Biochemist: What surface of the target does this nanobody cover?

Structural biologist: A mostly helical face of the HscB co-chaperone C-terminal oligomerisation domain from a flowering plant, with both acidic and hydrophobic side chains. Every structure and outcome here is computed, and none is measured in an assay.

Biochemist: I'll number each chain sequentially, without an antibody scheme.

The target is: MQLEGAHVDEEQTVSDPELLAEIMEIREAVEEVANPPALQQIQFQVKGSLDHWSKSFENAFKKRKFKEAITSIQRMTYYSRINEEIMRKL

The starting nanobody is: EVQLVESGGGLVQAGGSLGLSCSASGLDSIILAMGWYRQAPGKQREFVARIGYSGRANYADTVKGRFTISRDNAKNTVYLQMNSLKPEDTAVYYCSSSGIGGNEYWGQGTLVTVSS

Modelled complex:
Amino acid sequence: MQLEGAHVDEEQTVSDPELLAEIMEIREAVEEVANPPALQQIQFQVKGSLDHWSKSFENAFKKRKFKEAITSIQRMTYYSRINEEIMRKL
Amino acid sequence: EVQLVESGGGLVQAGGSLGLSCSASGLDSIILAMGWYRQAPGKQREFVARIGYSGRANYADTVKGRFTISRDNAKNTVYLQMNSLKPEDTAVYYCSSSGIGGNEYWGQGTLVTVSS
């Protein structure tokens, strides 16, 4: 979905070092965890973050706050990729 | 809600050693990274050490070679072994942890005093 009045660059770099550190730590945890219940717990929380940013996107889009909407999509992309990695290990 | 409880603080002579520990309880989420910060009187809180879920550790330059961080994922506990202590290491040491979604948790701190 494209943002109203703007062309979204899906490859736009995220500049939040705290987010990037969090993503790195989640990926490390996914790599290290061997048992399915613990991996499923990580997945549940990752899906919670996906839901959070999906709702943030909807709100930003309705209010025509397009910078915030782009930020939400970028965050969803990171958590979506982690979820895909978890699904391949389950 | 996650609660962090530090222990091991106290008075130690310069050149001595002290071990800190921090246990996480009340978990409703996975703990990703754990670490230690410190705050000396009149100064801002500064980074000391952190350790990721995999055991990958990072240290402030001022403590490298003297301090060692480790963790026990089964107990959700992080440890800080402090060797070759100096008076400049005197501070309140705070345990920290991070979770998915950007959540941060902090302990109440434990005082370490290094006498000359």

The first mutant combines p.Leu32Gln and p.Ile100Pro. In CDR1, Leu32 rests on the target's Glu25 and Ile26; in CDR3, Ile100 lies against its Ile26, Ile42, Gln45 and Val46. If I order it, should I expect better or worse binding?

Structural biologist: Much worse, with no reliable binding mode predicted. Both mutations alter hydrophobic contacts, and proline also constrains the backbone, so neither can be blamed alone.

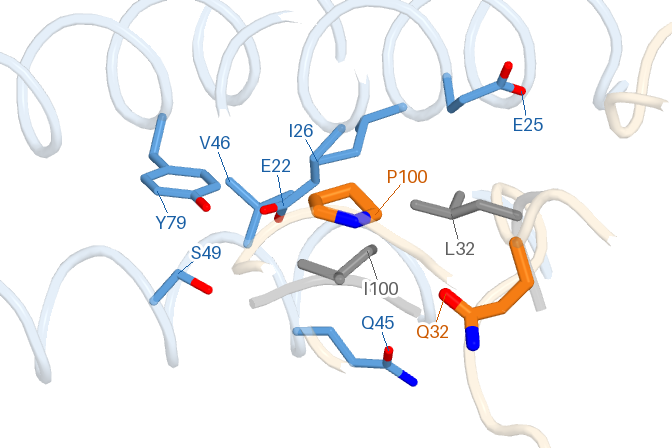
Mutations p.Leu32Gln and p.Ile100Pro, overlaid on the parent's pose near target Glu25, Ile26 and Val46, with old side chains gray, new ones orange and target residues blue. In every panel, a dashed line is a polar contact in that particular model; a bond that most other predictions lack is treated as absent in the text.

Biochemist: Does p.Ile100Ser alone, at that same hydrophobic patch, reduce binding?

Structural biologist: Yes, predicted binding falls sharply, and the nanobody has no clear placement. Small, polar serine probably leaves the patch uncovered.

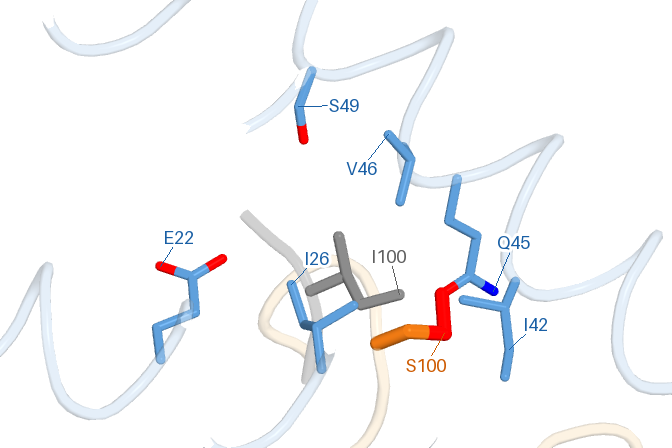
Mutation p.Ile100Ser near target Ile26, Ile42 and Val46.

Biochemist: Would p.Ile30Val with p.Ile100Leu make the binder better? Ile30, in CDR1, contacts the target's Gln41 and Ile42, and its backbone hydrogen-bonds to Gln45.

Structural biologist: Probably not; it looks far worse, with no dependable predicted complex. Both residues stay hydrophobic, so shape may matter at either position or both.

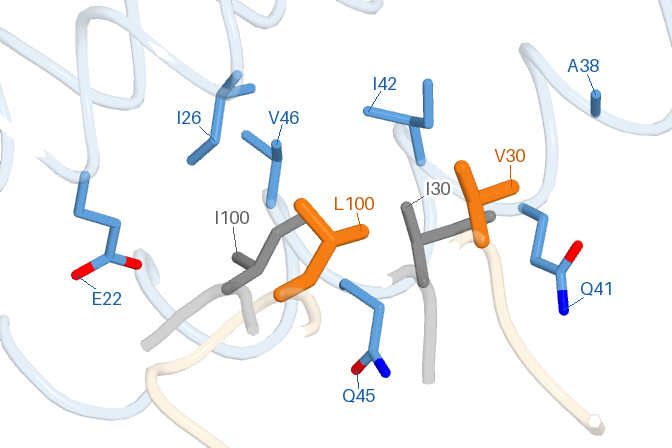
Mutations p.Ile30Val and p.Ile100Leu near target Ile26, Gln41 and Ile42.

Biochemist: Which way does binding move with p.Ser29Arg and p.Gly101Lys? Ser29, in CDR1, grazes the target's Gln41 and Gln45; the Gly101 backbone, in CDR3, hydrogen-bonds to its Glu22.

Structural biologist: Steeply downward in the prediction, which finds no convincing pose. Positive charge might seem suited to an acidic surface, but either long side chain could lack room.

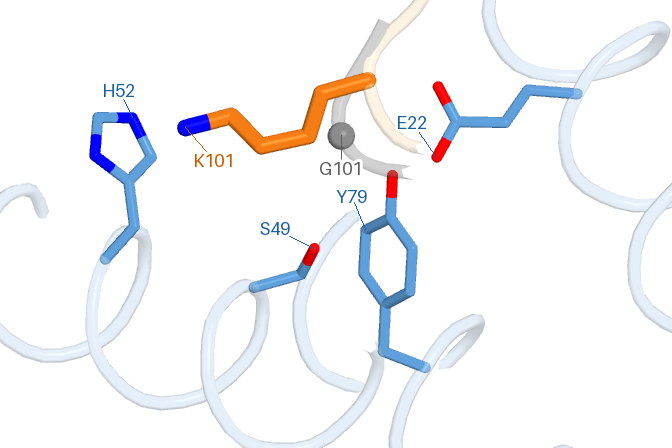
Mutation p.Gly101Lys near target Glu22, Ser49 and Tyr79.

Biochemist: Next is p.Leu32Lys, replacing the leucine on the target's Glu25 and Ile26. Better or worse than the parent?

Structural biologist: Worse; predicted binding drops heavily and the pose is uncertain. Any attraction to Glu25 apparently cannot replace leucine's fit against Ile26.

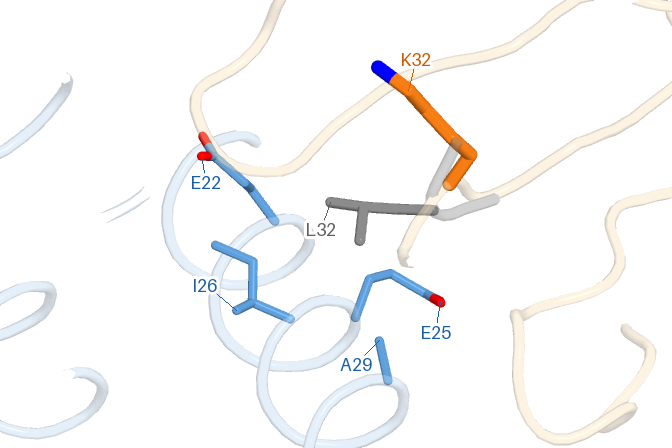
Mutation p.Leu32Lys, overlaid on the parent's pose near target Glu25 and Ile26.

Biochemist: Does p.Ile30Arg, where isoleucine meets the target's Gln41 and Ile42, reduce binding?

Structural biologist: Yes, greatly, according to the prediction, and no trustworthy arrangement emerges. A charged group is probably a poor neighbour for Ile42.

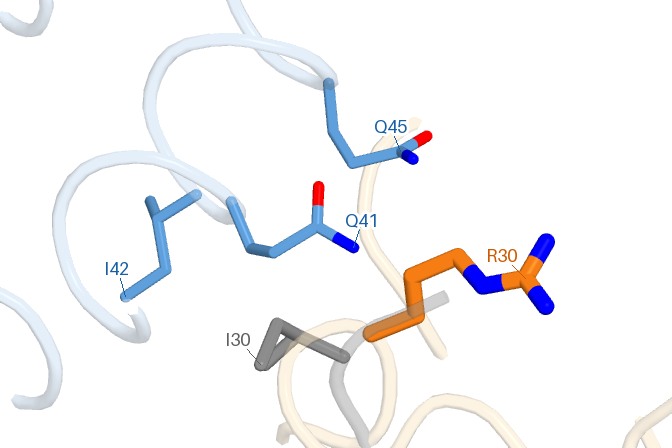
Mutation p.Ile30Arg near target Gln41, Ile42 and Gln45.

Biochemist: Would p.Leu32Ser, again over the target's Glu25 and Ile26, improve the binder?

Structural biologist: Probably not; predicted binding is far worse, with no settled pose. Serine is likely too short and polar to cover what leucine covers.

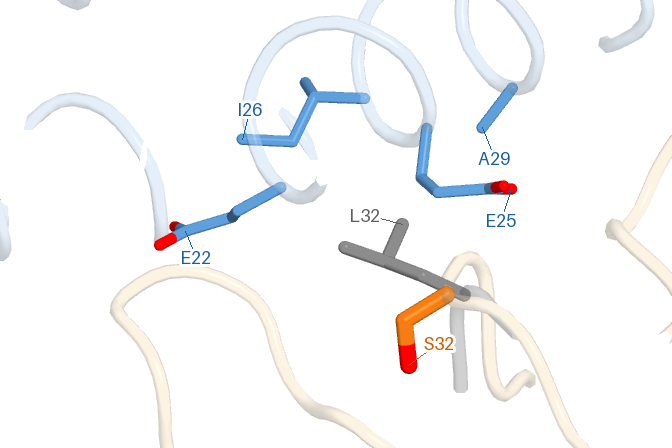
Mutation p.Leu32Ser, overlaid on the parent's pose near target Glu25 and Ile26.

Biochemist: What is the direction for p.Ile30Met with p.Arg50Asp? Ile30 sits on the target's Gln41 and Ile42, and Arg50, in CDR2, forms a salt bridge with its Glu25.

Structural biologist: Downward: predicted binding deteriorates. Met30 keeps Ile42 and the backbone bond to Gln45, but loses Gln41. Asp50 has no lasting contact, though the binder's Tyr53 gains a backbone hydrogen bond to Glu25. Putting an acid near Glu25 is a plausible cause, but methionine may contribute.

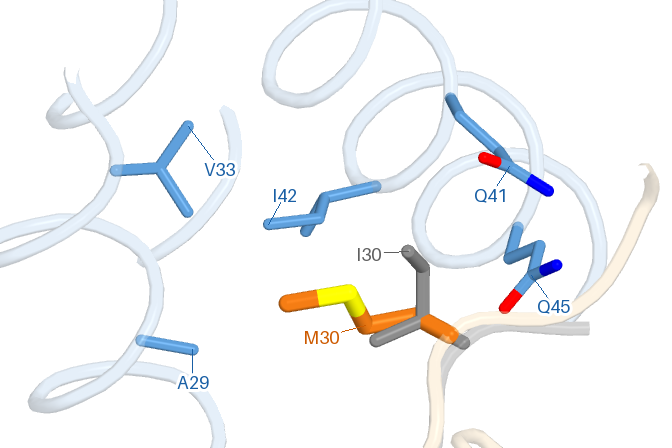
Mutation p.Ile30Met near target Gln41, Ile42 and Gln45.

Biochemist: Gly99, in CDR3, only brushes the target's Glu22. Should I expect better or worse binding from p.Gly99Leu?

Structural biologist: Better; predicted binding improves, and this becomes the parent. Leu99 still hardly reaches Glu22. The binder's Asp28 gains a backbone hydrogen bond to the target's Gln41, while Ile30 and Gly102 lose theirs to Gln45 and Glu22. These contacts don't explain the gain; perhaps replacing glycine steadies the loop.

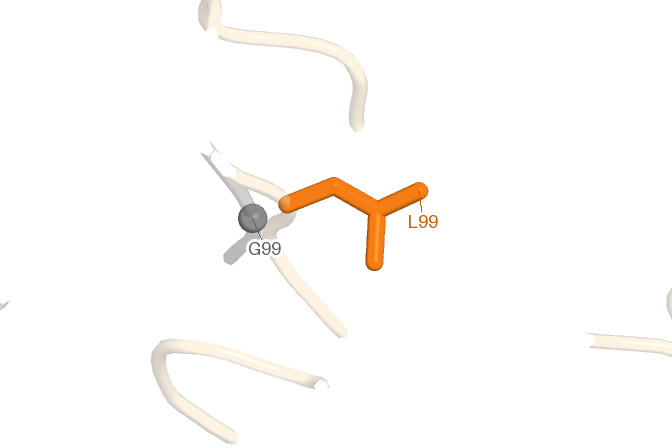
Mutation p.Gly99Leu, with no target residue close enough to draw.

Biochemist: Asn103, also in CDR3, has no consistent target contact. Does p.Asn103Ala reduce binding?

Structural biologist: No, predicted binding holds about level. Alanine makes no steady contact either, which probably explains it. The parent stays.

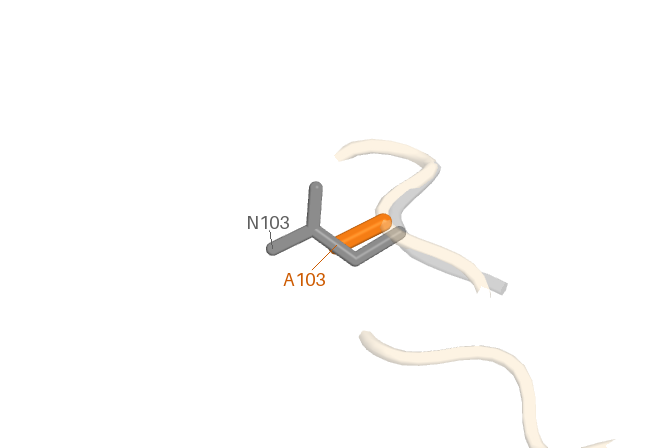
Mutation p.Asn103Ala, with no target residue close enough to draw.

Biochemist: Would p.Leu32Phe, on the target's Glu25 and Ile26, make the binder better?

Structural biologist: Probably not; the prediction is far worse. Yet Phe32 keeps those contacts and adds Ala29, Ile42 and Gln45. The binder's Ile30 and Ile100 gain backbone bonds to Gln45, while Asp28 loses its bond to Gln41. The ring may disturb the fit despite touching more. With lysine and serine also unfavourable, this site seems to need leucine's size as well as its hydrophobicity.

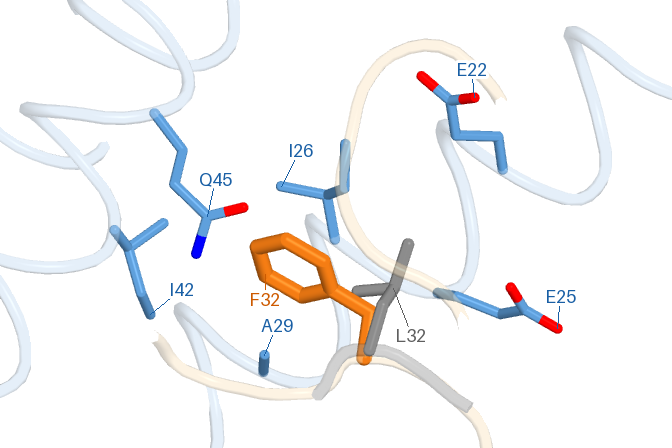
Mutation p.Leu32Phe near target Ile26, Ala29, Ile42 and Gln45.

Biochemist: Ala33, in CDR1, now makes only slight contact with the target's Glu25. Which direction for p.Ala33His?

Structural biologist: Downward, as predicted binding weakens. His33 presses on Glu25 and hydrogen-bonds to it, and Ile30 regains its backbone bond to Gln45. Those additions don't account for the drop, though crowding around Glu25 might.

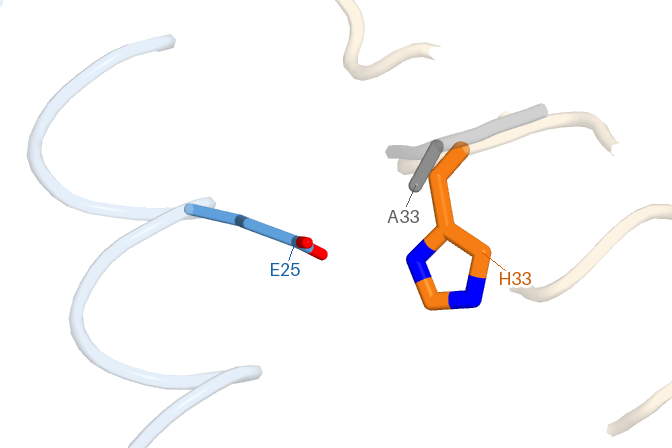
Mutation p.Ala33His beside target Glu25.

Biochemist: In CDR2, Arg50 pairs with the target's Glu25 and Ser54 leans on its Glu28. Is a p.Arg50Lys and p.Ser54Gln mutant better or worse?

Structural biologist: Predicted binding is far worse. Lys50 loses the salt bridge despite its charge. Gln54 contacts Glu28 and Glu32 and hydrogen-bonds to the Glu28 backbone. The binder's Tyr53 gains a backbone bond to Glu25, and Ile30 leaves Gln41. Arginine's reach may matter, but neither mutation is isolated.

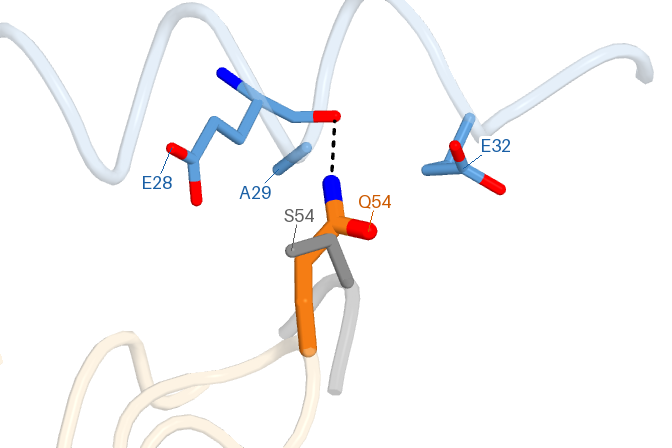
Mutation p.Ser54Gln near target Glu28, Ala29 and Glu32.

Biochemist: Does p.Gly101Met, where the backbone bonds to the target's Glu22, reduce binding?

Structural biologist: Yes, severely in the prediction, with no credible pose. Together with the Lys101 mutant, this suggests little room for a long side chain, or a backbone shape that needs glycine.

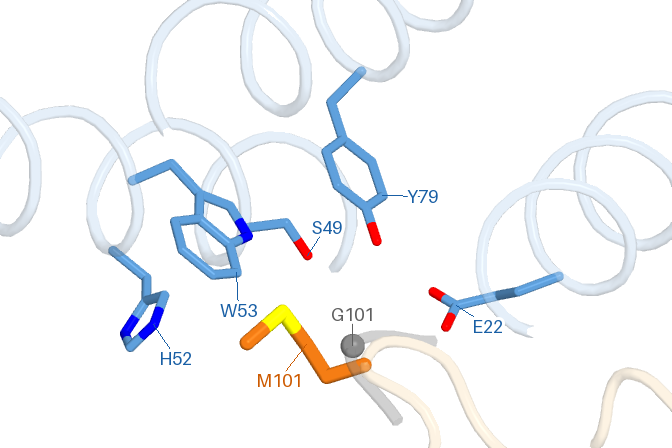
Mutation p.Gly101Met near target Glu22, Ser49 and Tyr79.

Biochemist: Would p.Gly52Ala, in CDR2, together with p.Asn103Ala make the binder better? Neither old residue keeps a target contact.

Structural biologist: Probably, yes; predicted binding improves, and both mutations enter the parent. Ala52 nestles against the target's Glu25, while Ala103 stays out of contact. Since p.Asn103Ala alone looks neutral, the gain likely comes from Ala52's methyl group filling a small gap.

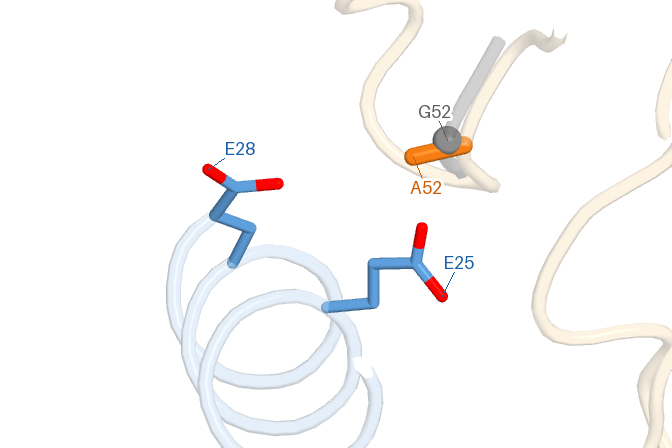
Mutation p.Gly52Ala near target Glu25 and Glu28.

Biochemist: Which direction for p.Ala33Gln with p.Arg56Lys? Ala33 skims the target's Glu25; Arg56, in CDR2, lies along its Glu28 and forms a salt bridge with it.

Structural biologist: Predicted binding goes sharply downward. Gln33 contacts and hydrogen-bonds to Glu25, but Lys56 scarcely reaches Glu28. The binder's Leu32 loses contact with Glu22 and Glu25, and Ser54 its hydrogen bond to Glu28. Crowding at position 33, the lost salt bridge, or both could be responsible.

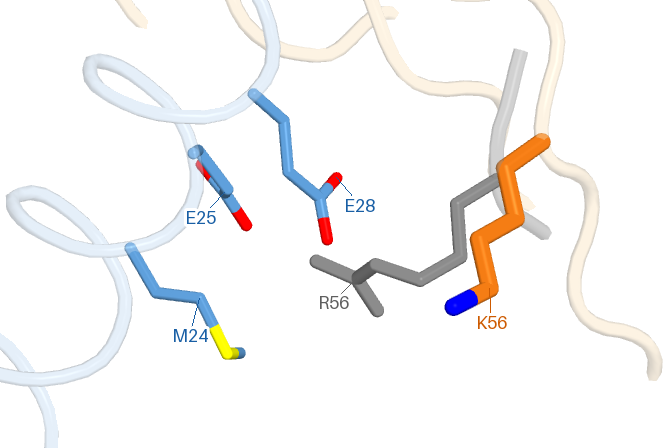
Mutation p.Arg56Lys near target Met24, Glu25 and Glu28.

Biochemist: Ile30 still rests on the target's Gln41 and Ile42. If I order p.Ile30Phe, is it better or worse than the parent?

Structural biologist: Better; predicted binding improves, making it the parent. Phe30 keeps both contacts, reaches the target's Ala29 and restores the backbone bond to Gln45. The binder's Ile100 gains contact with Ile42 and a backbone bond to Gln45, though Arg56 no longer lies snugly against Glu28. An uncharged ring probably covers this patch more fully.

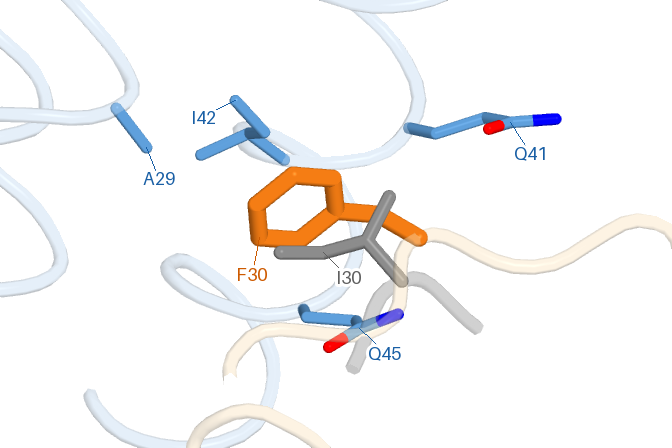
Mutation p.Ile30Phe near target Ala29, Gln41, Ile42 and Gln45.

Biochemist: Tyr53, in CDR2, covers the target's Ala29 and Val33. Does p.Tyr53Leu reduce binding?

Structural biologist: Yes, the predicted loss is large. Leu53 keeps Ala29 but misses Val33, and the binder's Ala52, Ser54 and Arg56 lose their packing against Glu25, Glu28 and Met24, respectively. The ring may help seat the whole loop.

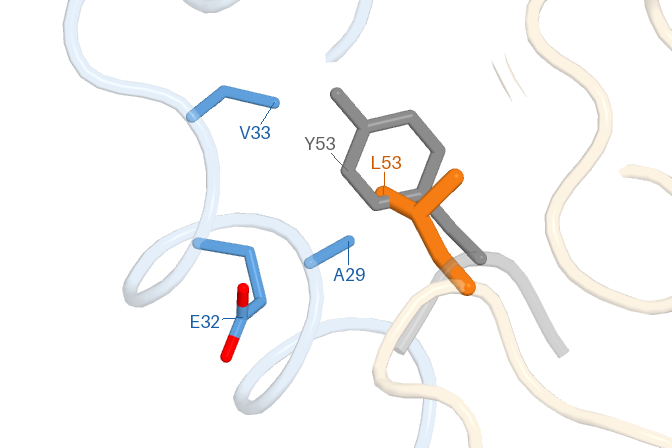
Mutation p.Tyr53Leu near target Ala29, Glu32 and Val33.

Biochemist: Would p.Ile100Lys help? Ile100 sits against the target's Ile26, Ile42, Gln45 and Val46, with a backbone bond to Gln45.

Structural biologist: Probably not; it looks far worse, and no firm pose is predicted. Burying a charge there is likely costly. Every replacement tried here, alone or paired, is unfavourable, consistent with a patch that suits isoleucine's shape and hydrophobicity.

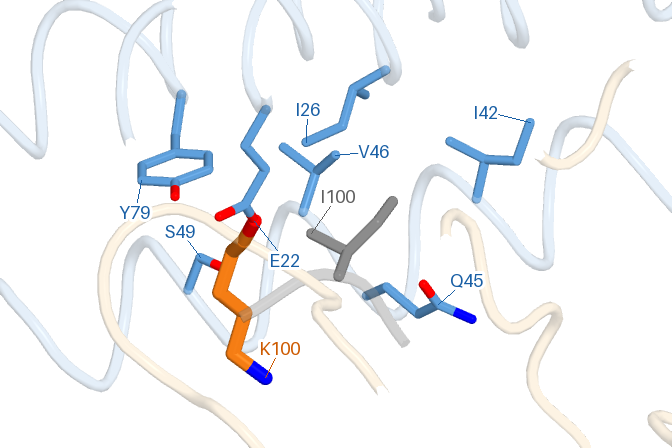
Mutation p.Ile100Lys near target Ile26, Ile42 and Val46.

Biochemist: Which design is best overall?

Structural biologist: The one carrying p.Ile30Phe, p.Gly52Ala, p.Gly99Leu and p.Asn103Ala. It is predicted to bind far better than the start, with a confidently modelled interface in which Leu99 now touches the target's Gln45.

Its sequence is: EVQLVESGGGLVQAGGSLGLSCSASGLDSFILAMGWYRQAPGKQREFVARIAYSGRANYADTVKGRFTISRDNAKNTVYLQMNSLKPEDTAVYYCSSSLIGGAEYWGQGTLVTVSS

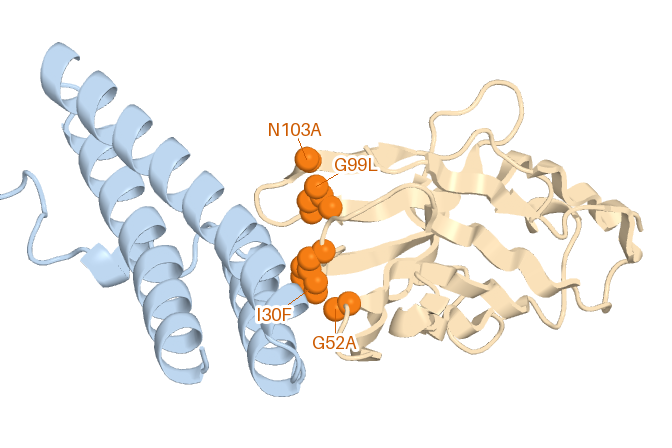
The final complex, with the target pale blue, the binder pale orange and side chains that differ from the start as orange spheres.

Biochemist: So what does this target want from a binder?

Structural biologist: The predictions favor well-fitted hydrophobic side chains over the target's Ile26, Ala29, Val33, Ile42 and Val46: isoleucine at binder position 100, leucine at 32, phenylalanine at 30 and tyrosine at 53. They favor keeping Arg50 and Arg56 opposite the target's Glu25 and Glu28, although these are only replaced alongside other mutations. They also favor the binder's small Ala33 and Ala52 beside Glu25, Gly101 with its backbone on Glu22, and leucine over glycine at 99.

They argue against charged or small polar residues on the hydrophobic patch, a ring at binder position 32, and bulk at 33 or 101. An extra contact or hydrogen bond is not enough to improve predicted binding; the side chain apparently has to fit its space.